# Shaping a nanobody against a NifX-family protein

The target is a predicted Fe-Mo cluster-binding protein of the NifX family from Sharpea, or possibly one domain of it. The site lies across a helix and the loop leading into it, with neighboring strand and helix residues at its edges.

Target sequence: MKIAVPFENENVYSDFGSAKQFKVYNIEDQSIKSTQILDTKGIKFGALAVLLNEHDVKLVLLDEVSKGSASALKTNGIQYEEHVTGNCDSCVKEYLSREE

Starting nanobody sequence: QVQLQESGGGLVQAGGSLRLSCAASGSIFSIFSMGWYRQAPGKEREQVAGILIDGYTSYADSVKGRFTISRDNDTVYLQMNSLKPEDTAVYYCAASVILNLETGKFETYWGQGTQVTVSS

Predicted complex (target, then binder):
Amino acid sequence: MKIAVPFENENVYSDFGSAKQFKVYNIEDQSIKSTQILDTKGIKFGALAVLLNEHDVKLVLLDEVSKGSASALKTNGIQYEEHVTGNCDSCVKEYLSREE
Amino acid sequence: QVQLQESGGGLVQAGGSLRLSCAASGSIFSIFSMGWYRQAPGKEREQVAGILIDGYTSYADSVKGRFTISRDNDTVYLQMNSLKPEDTAVYYCAASVILNLETGKFETYWGQGTQVTVSS
Repeated sequence: MKIAVPFENENVYSDFGSAKQFKVYNIEDQSIKSTQILDTKGIKFGALAVLLNEHDVKLVLLDEVSKGSASALKTNGIQYEEHVTGNCDSCVKEYLSREE
Repeated sequence: QVQLQESGGGLVQAGGSLRLSCAASGSIFSIFSMGWYRQAPGKEREQVAGILIDGYTSYADSVKGRFTISRDNDTVYLQMNSLKPEDTAVYYCAASVILNLETGKFETYWGQGTQVTVSS
């Protein structure tokens, strides 16, 4: 599965809808197999959910998200966890340790 | 209304190459993705390749390593190498347009198709 995090300078970017990059984690056997940086190319708000869905993202760890963007994530079958802050890699590793 | 114009189809010998082109016109909105689908007689239409606005590409397993999709603005290309008789089909261009950034609502438009025939 793939997990995405709004990304800026190693950390979770605070606003999902205006994030310019996402760090995408490819998860296999509850571990990080690979990562990539996804440039949003001017896509914003709810349209980010469509972009992430086309990259096969199933989960977003994020800080803040508008009601409209959250609805778009749900419509695209993407789950999300709110109020995630700090280093992106650490947040994903912590998430994986909880889901054992 | 987005209009799609395909070109580049034709007859080619097995092992040969063709390059398909598709130009989109009439879009008020950014074209989020473009791609190629194909339909052989008596078969369902299947995705061949796709390319997103960010350059991310995807391919059907049957064409990986032989076909290459590329995009220049609102024009998409499909370079088809090492063609096989089983690649014979009508090839359709498709484009998806984001109608509303806030909601992510989109719409997909289709070309009329171009015939590709690969003889043995």

Residues are numbered sequentially along each chain, not by an antibody scheme. Every edit is in the binder, whose recognition loops are CDR1, CDR2 and CDR3, and each variant is built on and compared with the running best. All structures and effects on binding described here come from calculation rather than experiment.

## 1. p.Ile98Asn

Ile98 in CDR3 only grazes target Ala47 and Val50. What happens when a polar asparagine replaces it?

Predicted affinity decreases sharply, and the starting design stays. The variant cannot be placed reliably on the target, so its contacts are unknown. Even light contact with this nonpolar patch may call for a hydrophobic side chain.

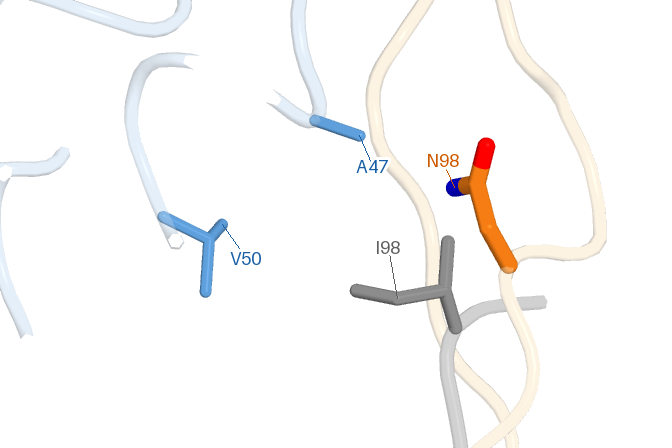
The p.Ile98Asn edit, with the old side chain in gray, the new one in orange, and target Ala47 and Val50 in blue. Each close-up shows one of several predicted models, with close polar atoms joined by dashes; some don't hold up in repeat predictions, and the text doesn't count them.

## 2. p.Thr103Tyr

Thr103 in CDR3 brushes target Gly46, Ala47 and Ala72. How does a much larger tyrosine fare?

Predicted affinity is about the same, and the edit is not kept. Tyrosine rests against target Gly68 and binder Phe106 gains contact with target Ala47, but binder Glu102 leaves target Phe45. The gains and the loss may cancel.

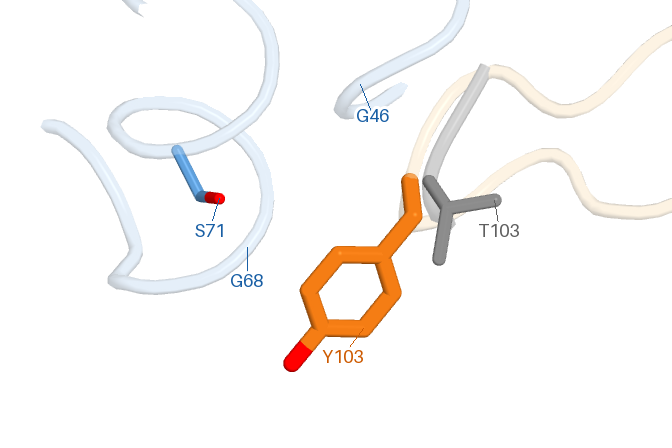
The p.Thr103Tyr edit beside target Gly46, Gly68 and Ser71.

## 3. p.Ile98Met

What if Ile98, with its light touch on target Ala47 and Val50, becomes a flexible, nonpolar methionine?

The calculation disfavors this variant, so isoleucine stays. Methionine packs against both target residues, so contacts alone do not explain the decline. Taken with asparagine, it suggests that isoleucine's branched shape matters alongside its hydrophobicity.

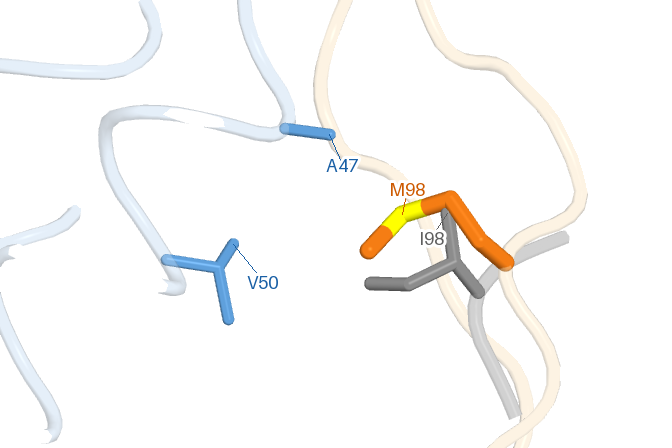
The p.Ile98Met edit with target Ala47 and Val50.

## 4. p.Gly104Gln

Gly104 in CDR3 lies just within reach of target Gly46, Ala47 and Val50. What does giving it a glutamine side chain do?

The variant is strongly disfavored by the calculation and is dropped. No dependable bound arrangement emerges. Glycine may permit a loop shape or close approach that a side chain obstructs.

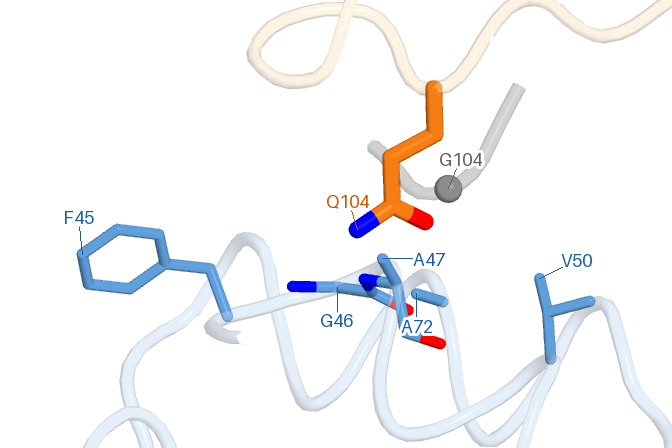
The p.Gly104Gln variant laid onto the earlier design's pose, with target Phe45, Gly46, Ala47, Val50 and Ala72.

## 5. p.Ser96Arg

Ser96 in CDR3 makes no consistent contact with the target. What follows from a long, positively charged arginine here?

Predicted affinity increases, and this variant becomes the running best. Arg96 forms a salt bridge with target Glu54. The likely reason is reach combined with charge, since arginine can pair with an acidic group that serine leaves untouched.

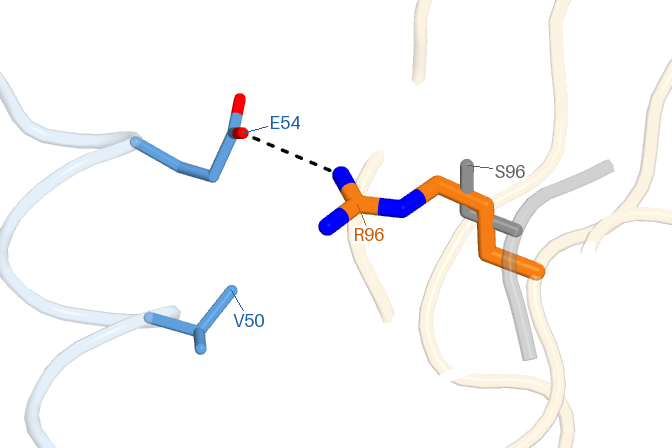
The p.Ser96Arg edit with target Val50 and Glu54.

## 6. p.Glu102Tyr

Glu102 in CDR3 leans on target Phe45 and shares a backbone-to-backbone hydrogen bond with target Gly46. How does tyrosine compare?

Predicted affinity hardly moves, and glutamate is retained. Tyrosine keeps the backbone bond and contacts target Gly68 instead of Phe45. The main chain may matter more here than the side chain it carries.

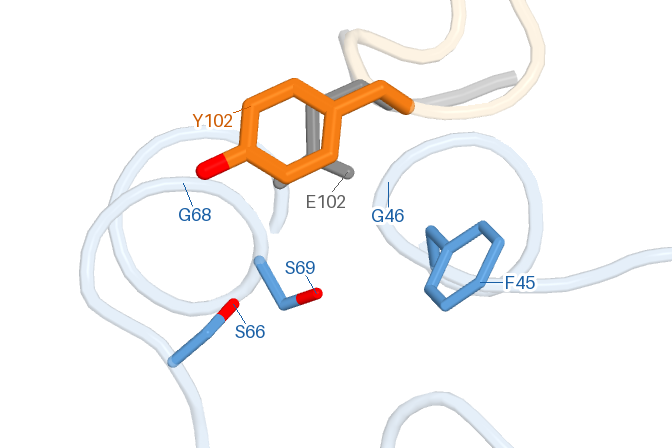
The p.Glu102Tyr edit among target Phe45, Gly46, Ser66, Gly68 and Ser69.

## 7. p.Asp54Leu and p.Phe106Leu

Binder Asp54 in CDR2 hydrogen-bonds to target His55, while Phe106 in CDR3 sits against target Val50. What if both become leucine?

Predicted affinity decreases greatly, and neither edit is kept. The modelled complex is too uncertain to show new contacts. Leucine can supply neither aspartate's side-chain hydrogen bond nor phenylalanine's broad ring, and either loss, or both, could be responsible.

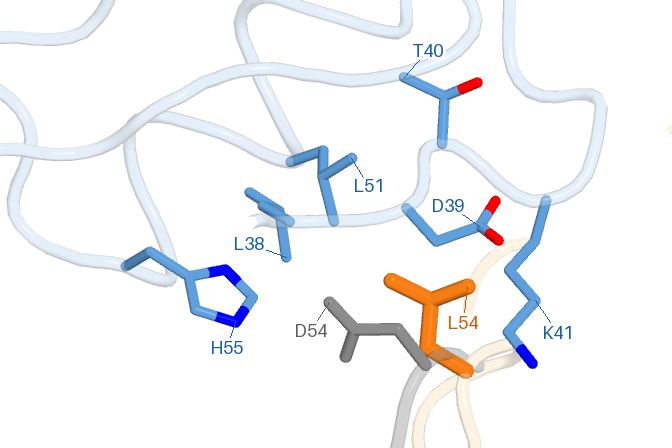
The p.Asp54Leu edit with target Leu38, Asp39, Thr40, Lys41, Leu51 and His55.

## 8. p.Leu101Phe

The backbone of Leu101 in CDR3 hydrogen-bonds to the backbone of target Gly46 and Ala47. What does an aromatic side chain change?

The calculation has no clear preference, so leucine remains. Phenylalanine preserves the backbone bonds and touches target Ile43 and Lys44, and binder Ile53 also meets target Ile43. These added contacts do not explain why the result stays level.

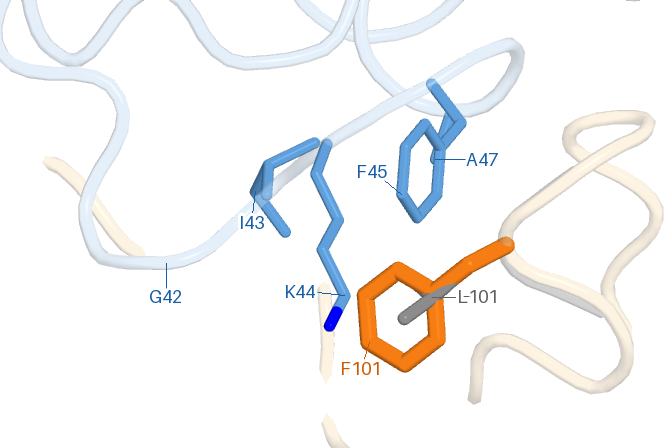
The p.Leu101Phe edit beside target Gly42, Ile43, Lys44, Phe45 and Ala47.

## 9. p.Phe32Ile

Phe32 in CDR1 lies against target Ile43, Val50, Leu51 and Glu54. How does a smaller, branched isoleucine do?

It is favored by the calculation and joins the running best. Ile32 keeps the hydrophobic partners but leaves target Glu54, which now hydrogen-bonds to binder Ser33. Binder Leu52 gains contact with target His55, and binder Ile53 with target Ile43. Removing the ring plausibly frees the glutamate for a polar partner and lets CDR2 settle closer.

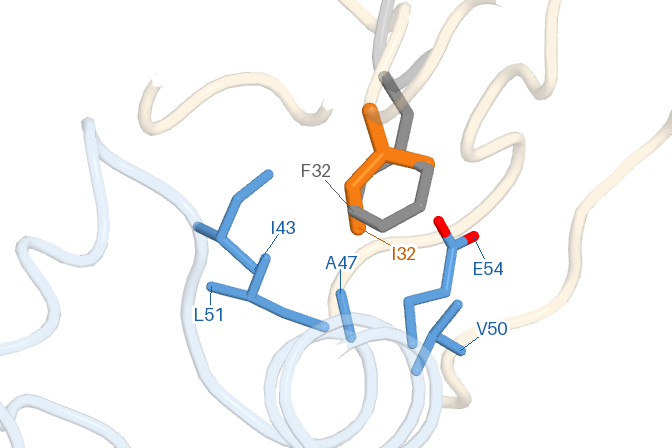
The p.Phe32Ile edit with target Ile43, Ala47, Val50, Leu51 and Glu54.

## 10. p.Ser58Lys

Ser58 in CDR2 has no lasting partner on the target. What is the effect of lysine?

Predicted affinity increases, and the edit is carried forward. Lys58 hydrogen-bonds to the backbone of target Glu54 and forms a salt bridge with target Asp56. As at binder position 96, a long cationic side chain appears to suit this acidic part of the site.

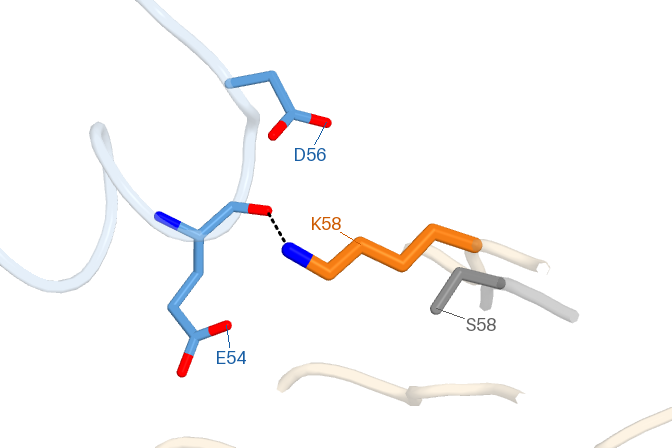
The p.Ser58Lys edit with target Glu54 and Asp56.

## 11. p.Leu52Arg

Leu52 in CDR2 nestles against target Glu54 and His55. What happens with arginine in its place?

Predicted affinity decreases steeply, leaving the running best unchanged. Arg52 contacts target Glu54 and forms a salt bridge with it, but contact with target His55 disappears, as does binder Lys58's bond to the target backbone. The new charge pair probably cannot repay the disturbance caused by so long a side chain.

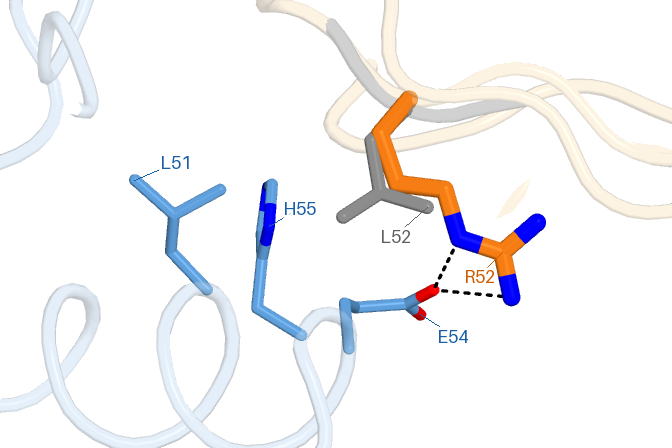
The p.Leu52Arg edit with target Leu51, Glu54 and His55.

## 12. p.Leu52Phe

How does an uncharged phenylalanine serve where Leu52 meets target Glu54 and His55?

The calculation strongly disfavors it, and leucine stays. The ring touches target Glu54 but not His55, and binder Tyr56 loses a hydrogen bond to target Lys2. Bulk, which phenylalanine shares with arginine, seems a likelier problem than charge.

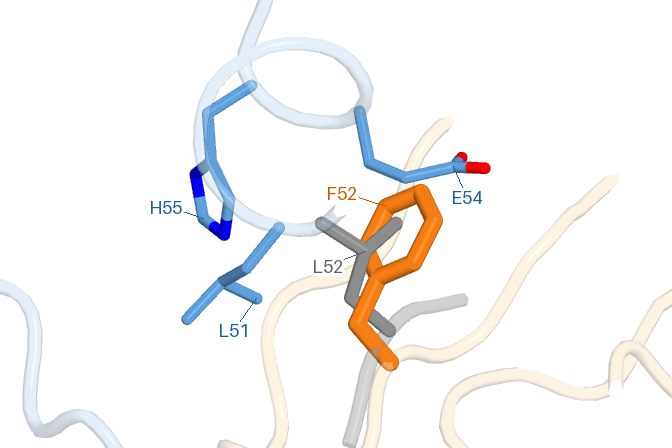
The p.Leu52Phe edit beside target Leu51, Glu54 and His55.

## 13. p.Leu52Tyr

Tyrosine offers a ring with a polar tip. What if it replaces Leu52 against target Glu54 and His55?

Again there is a large decrease in predicted affinity, and the edit is discarded. Tyrosine keeps both contacts, yet binder Lys58 loses its bond to the backbone of target Glu54, and binder Arg96 no longer packs against that residue. All three larger replacements disturb neighbors, which suggests a crowded position.

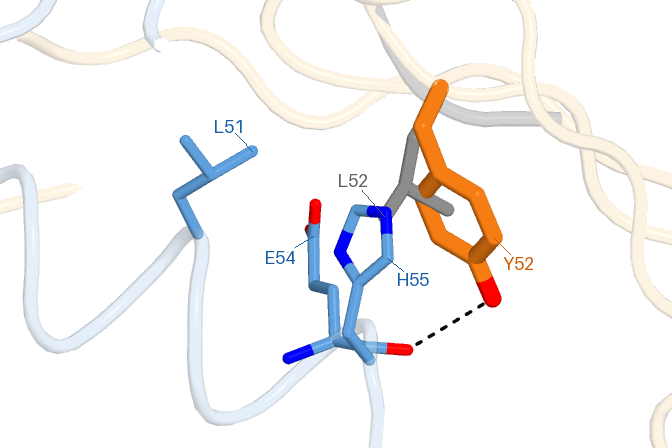
The p.Leu52Tyr edit near target Leu51, Glu54 and His55.

## 14. p.Tyr56Arg

Binder Tyr56 in CDR2 hydrogen-bonds to target Lys2 and rests on target His55. How does arginine fare here?

This variant is disfavored by the calculation, so tyrosine is retained. Arginine gives up both interactions and puts its positive charge near that of target Lys2. Lost contacts and repulsion probably both contribute.

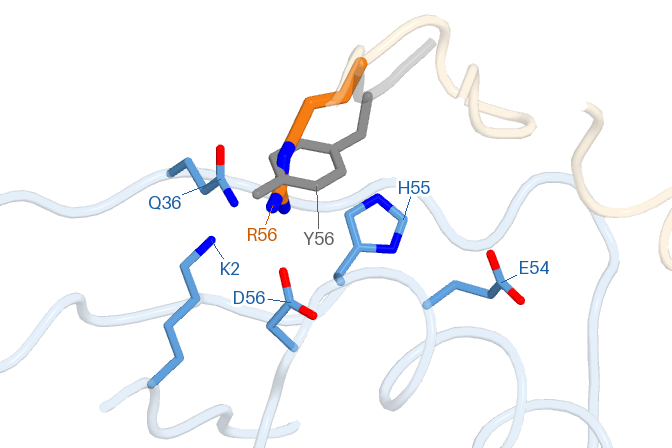
The p.Tyr56Arg edit with target Lys2, Gln36, Glu54, His55 and Asp56.

## 15. p.Leu52Val and p.Leu101Met

Leu52 contacts target Glu54 and His55, and Leu101 makes backbone bonds to target Gly46 and Ala47. What happens when the first becomes valine and the second methionine?

Predicted affinity increases, and both edits enter the running best. Val52 touches only target Glu54, while Met101 keeps the backbone bonds and lies along target Ile43, Lys44 and Ala47. Binder Ser33 gains packing against target Glu54, though binder Lys58 loses its salt bridge to target Asp56. Valine may ease crowding and methionine may mold itself to the target loop, but neither edit is tested alone, so the credit belongs to the pair.

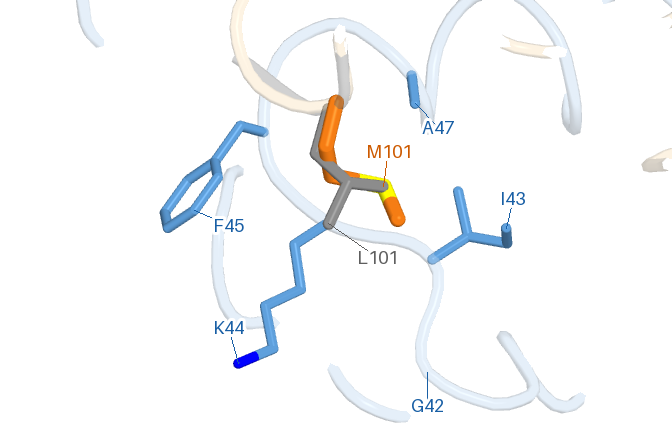
The p.Leu101Met edit with target Gly42, Ile43, Lys44, Phe45 and Ala47.

## 16. p.Gly104Phe

Gly104 still skims target Gly46, Ala47 and Val50. What does a phenylalanine ring do there?

Predicted affinity decreases, and glycine stays. Phe104 reaches target Ile43, Lys44 and Phe45, and contacts shift elsewhere. Binder Lys58 regains its bridge to target Asp56, and binder Arg96 trades packing against target Glu54 for contact with Val50 and a hydrogen bond to Asn76. Meanwhile, binder Tyr56 loses target Lys2, and binder Ile98 loses target Val50. As with glutamine, a side chain here may interfere with how the binder seats itself.

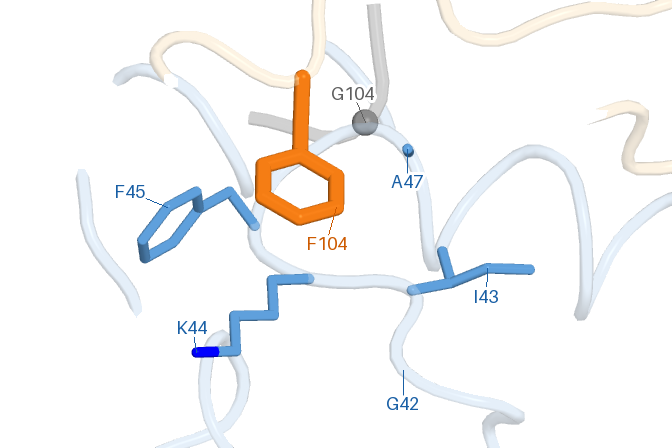
The p.Gly104Phe edit, with the old binder laid onto the new pose, near target Gly42, Ile43, Lys44, Phe45 and Ala47.

## 17. p.Arg96Lys

Arg96 now hydrogen-bonds to target Asn53, besides its packing and salt bridge with target Glu54. How does lysine compare?

Predicted affinity is essentially unchanged, and arginine is kept. Lysine preserves both interactions with target Glu54 but lacks the bond to Asn53, suggesting that the charge pair is the main contribution.

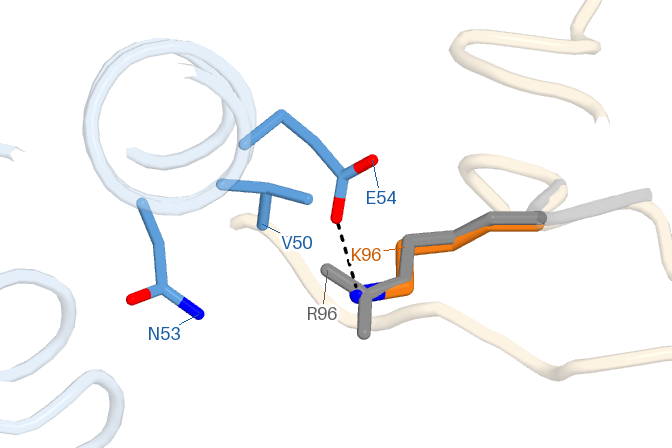
The p.Arg96Lys edit with target Val50, Asn53 and Glu54.

## The resulting design

The overall best is variant 15, which carries p.Phe32Ile, p.Leu52Val, p.Ser58Lys, p.Ser96Arg and p.Leu101Met. The calculation strongly favors it over the starting nanobody, and its interface is predicted with confidence.

Final nanobody sequence: QVQLQESGGGLVQAGGSLRLSCAASGSIFSIISMGWYRQAPGKEREQVAGIVIDGYTKYADSVKGRFTISRDNDTVYLQMNSLKPEDTAVYYCAARVILNMETGKFETYWGQGTQVTVSS

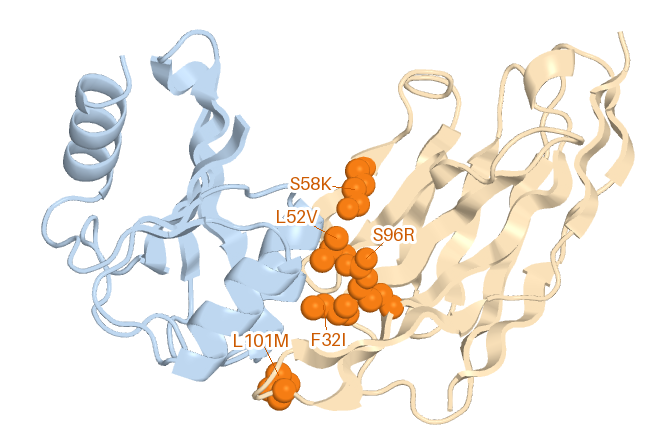
The whole final complex, with the target in pale blue, the binder in pale orange, and side chains that differ from the start as orange spheres.

## What this target wants from a binder

The predictions favor polar and cationic partners around target Glu54. In the final model, binder Ser33 hydrogen-bonds to it, and Lys58 and Arg96 both form salt bridges with it, with lysine serving about equally at position 96. Nearby, binder Tyr56 engages target Lys2 and His55. Binder Asp54 also bonds to that histidine, though its individual worth is untested.

Over target Ile43, Ala47, Val50 and Leu51, the predictions favor hydrophobic cover, with branched isoleucines at binder positions 32 and 98 and Phe106 alongside. Binder positions 101 and 102 hold the start of the target helix through backbone hydrogen bonds and tolerate the side chains tried.

The predictions also favor a modest aliphatic residue at binder position 52 and glycine at 104. They argue against arginine or aromatic rings at 52, asparagine or methionine at 98, arginine beside target Lys2, and replacing binder Asp54 and Phe106 together with leucine.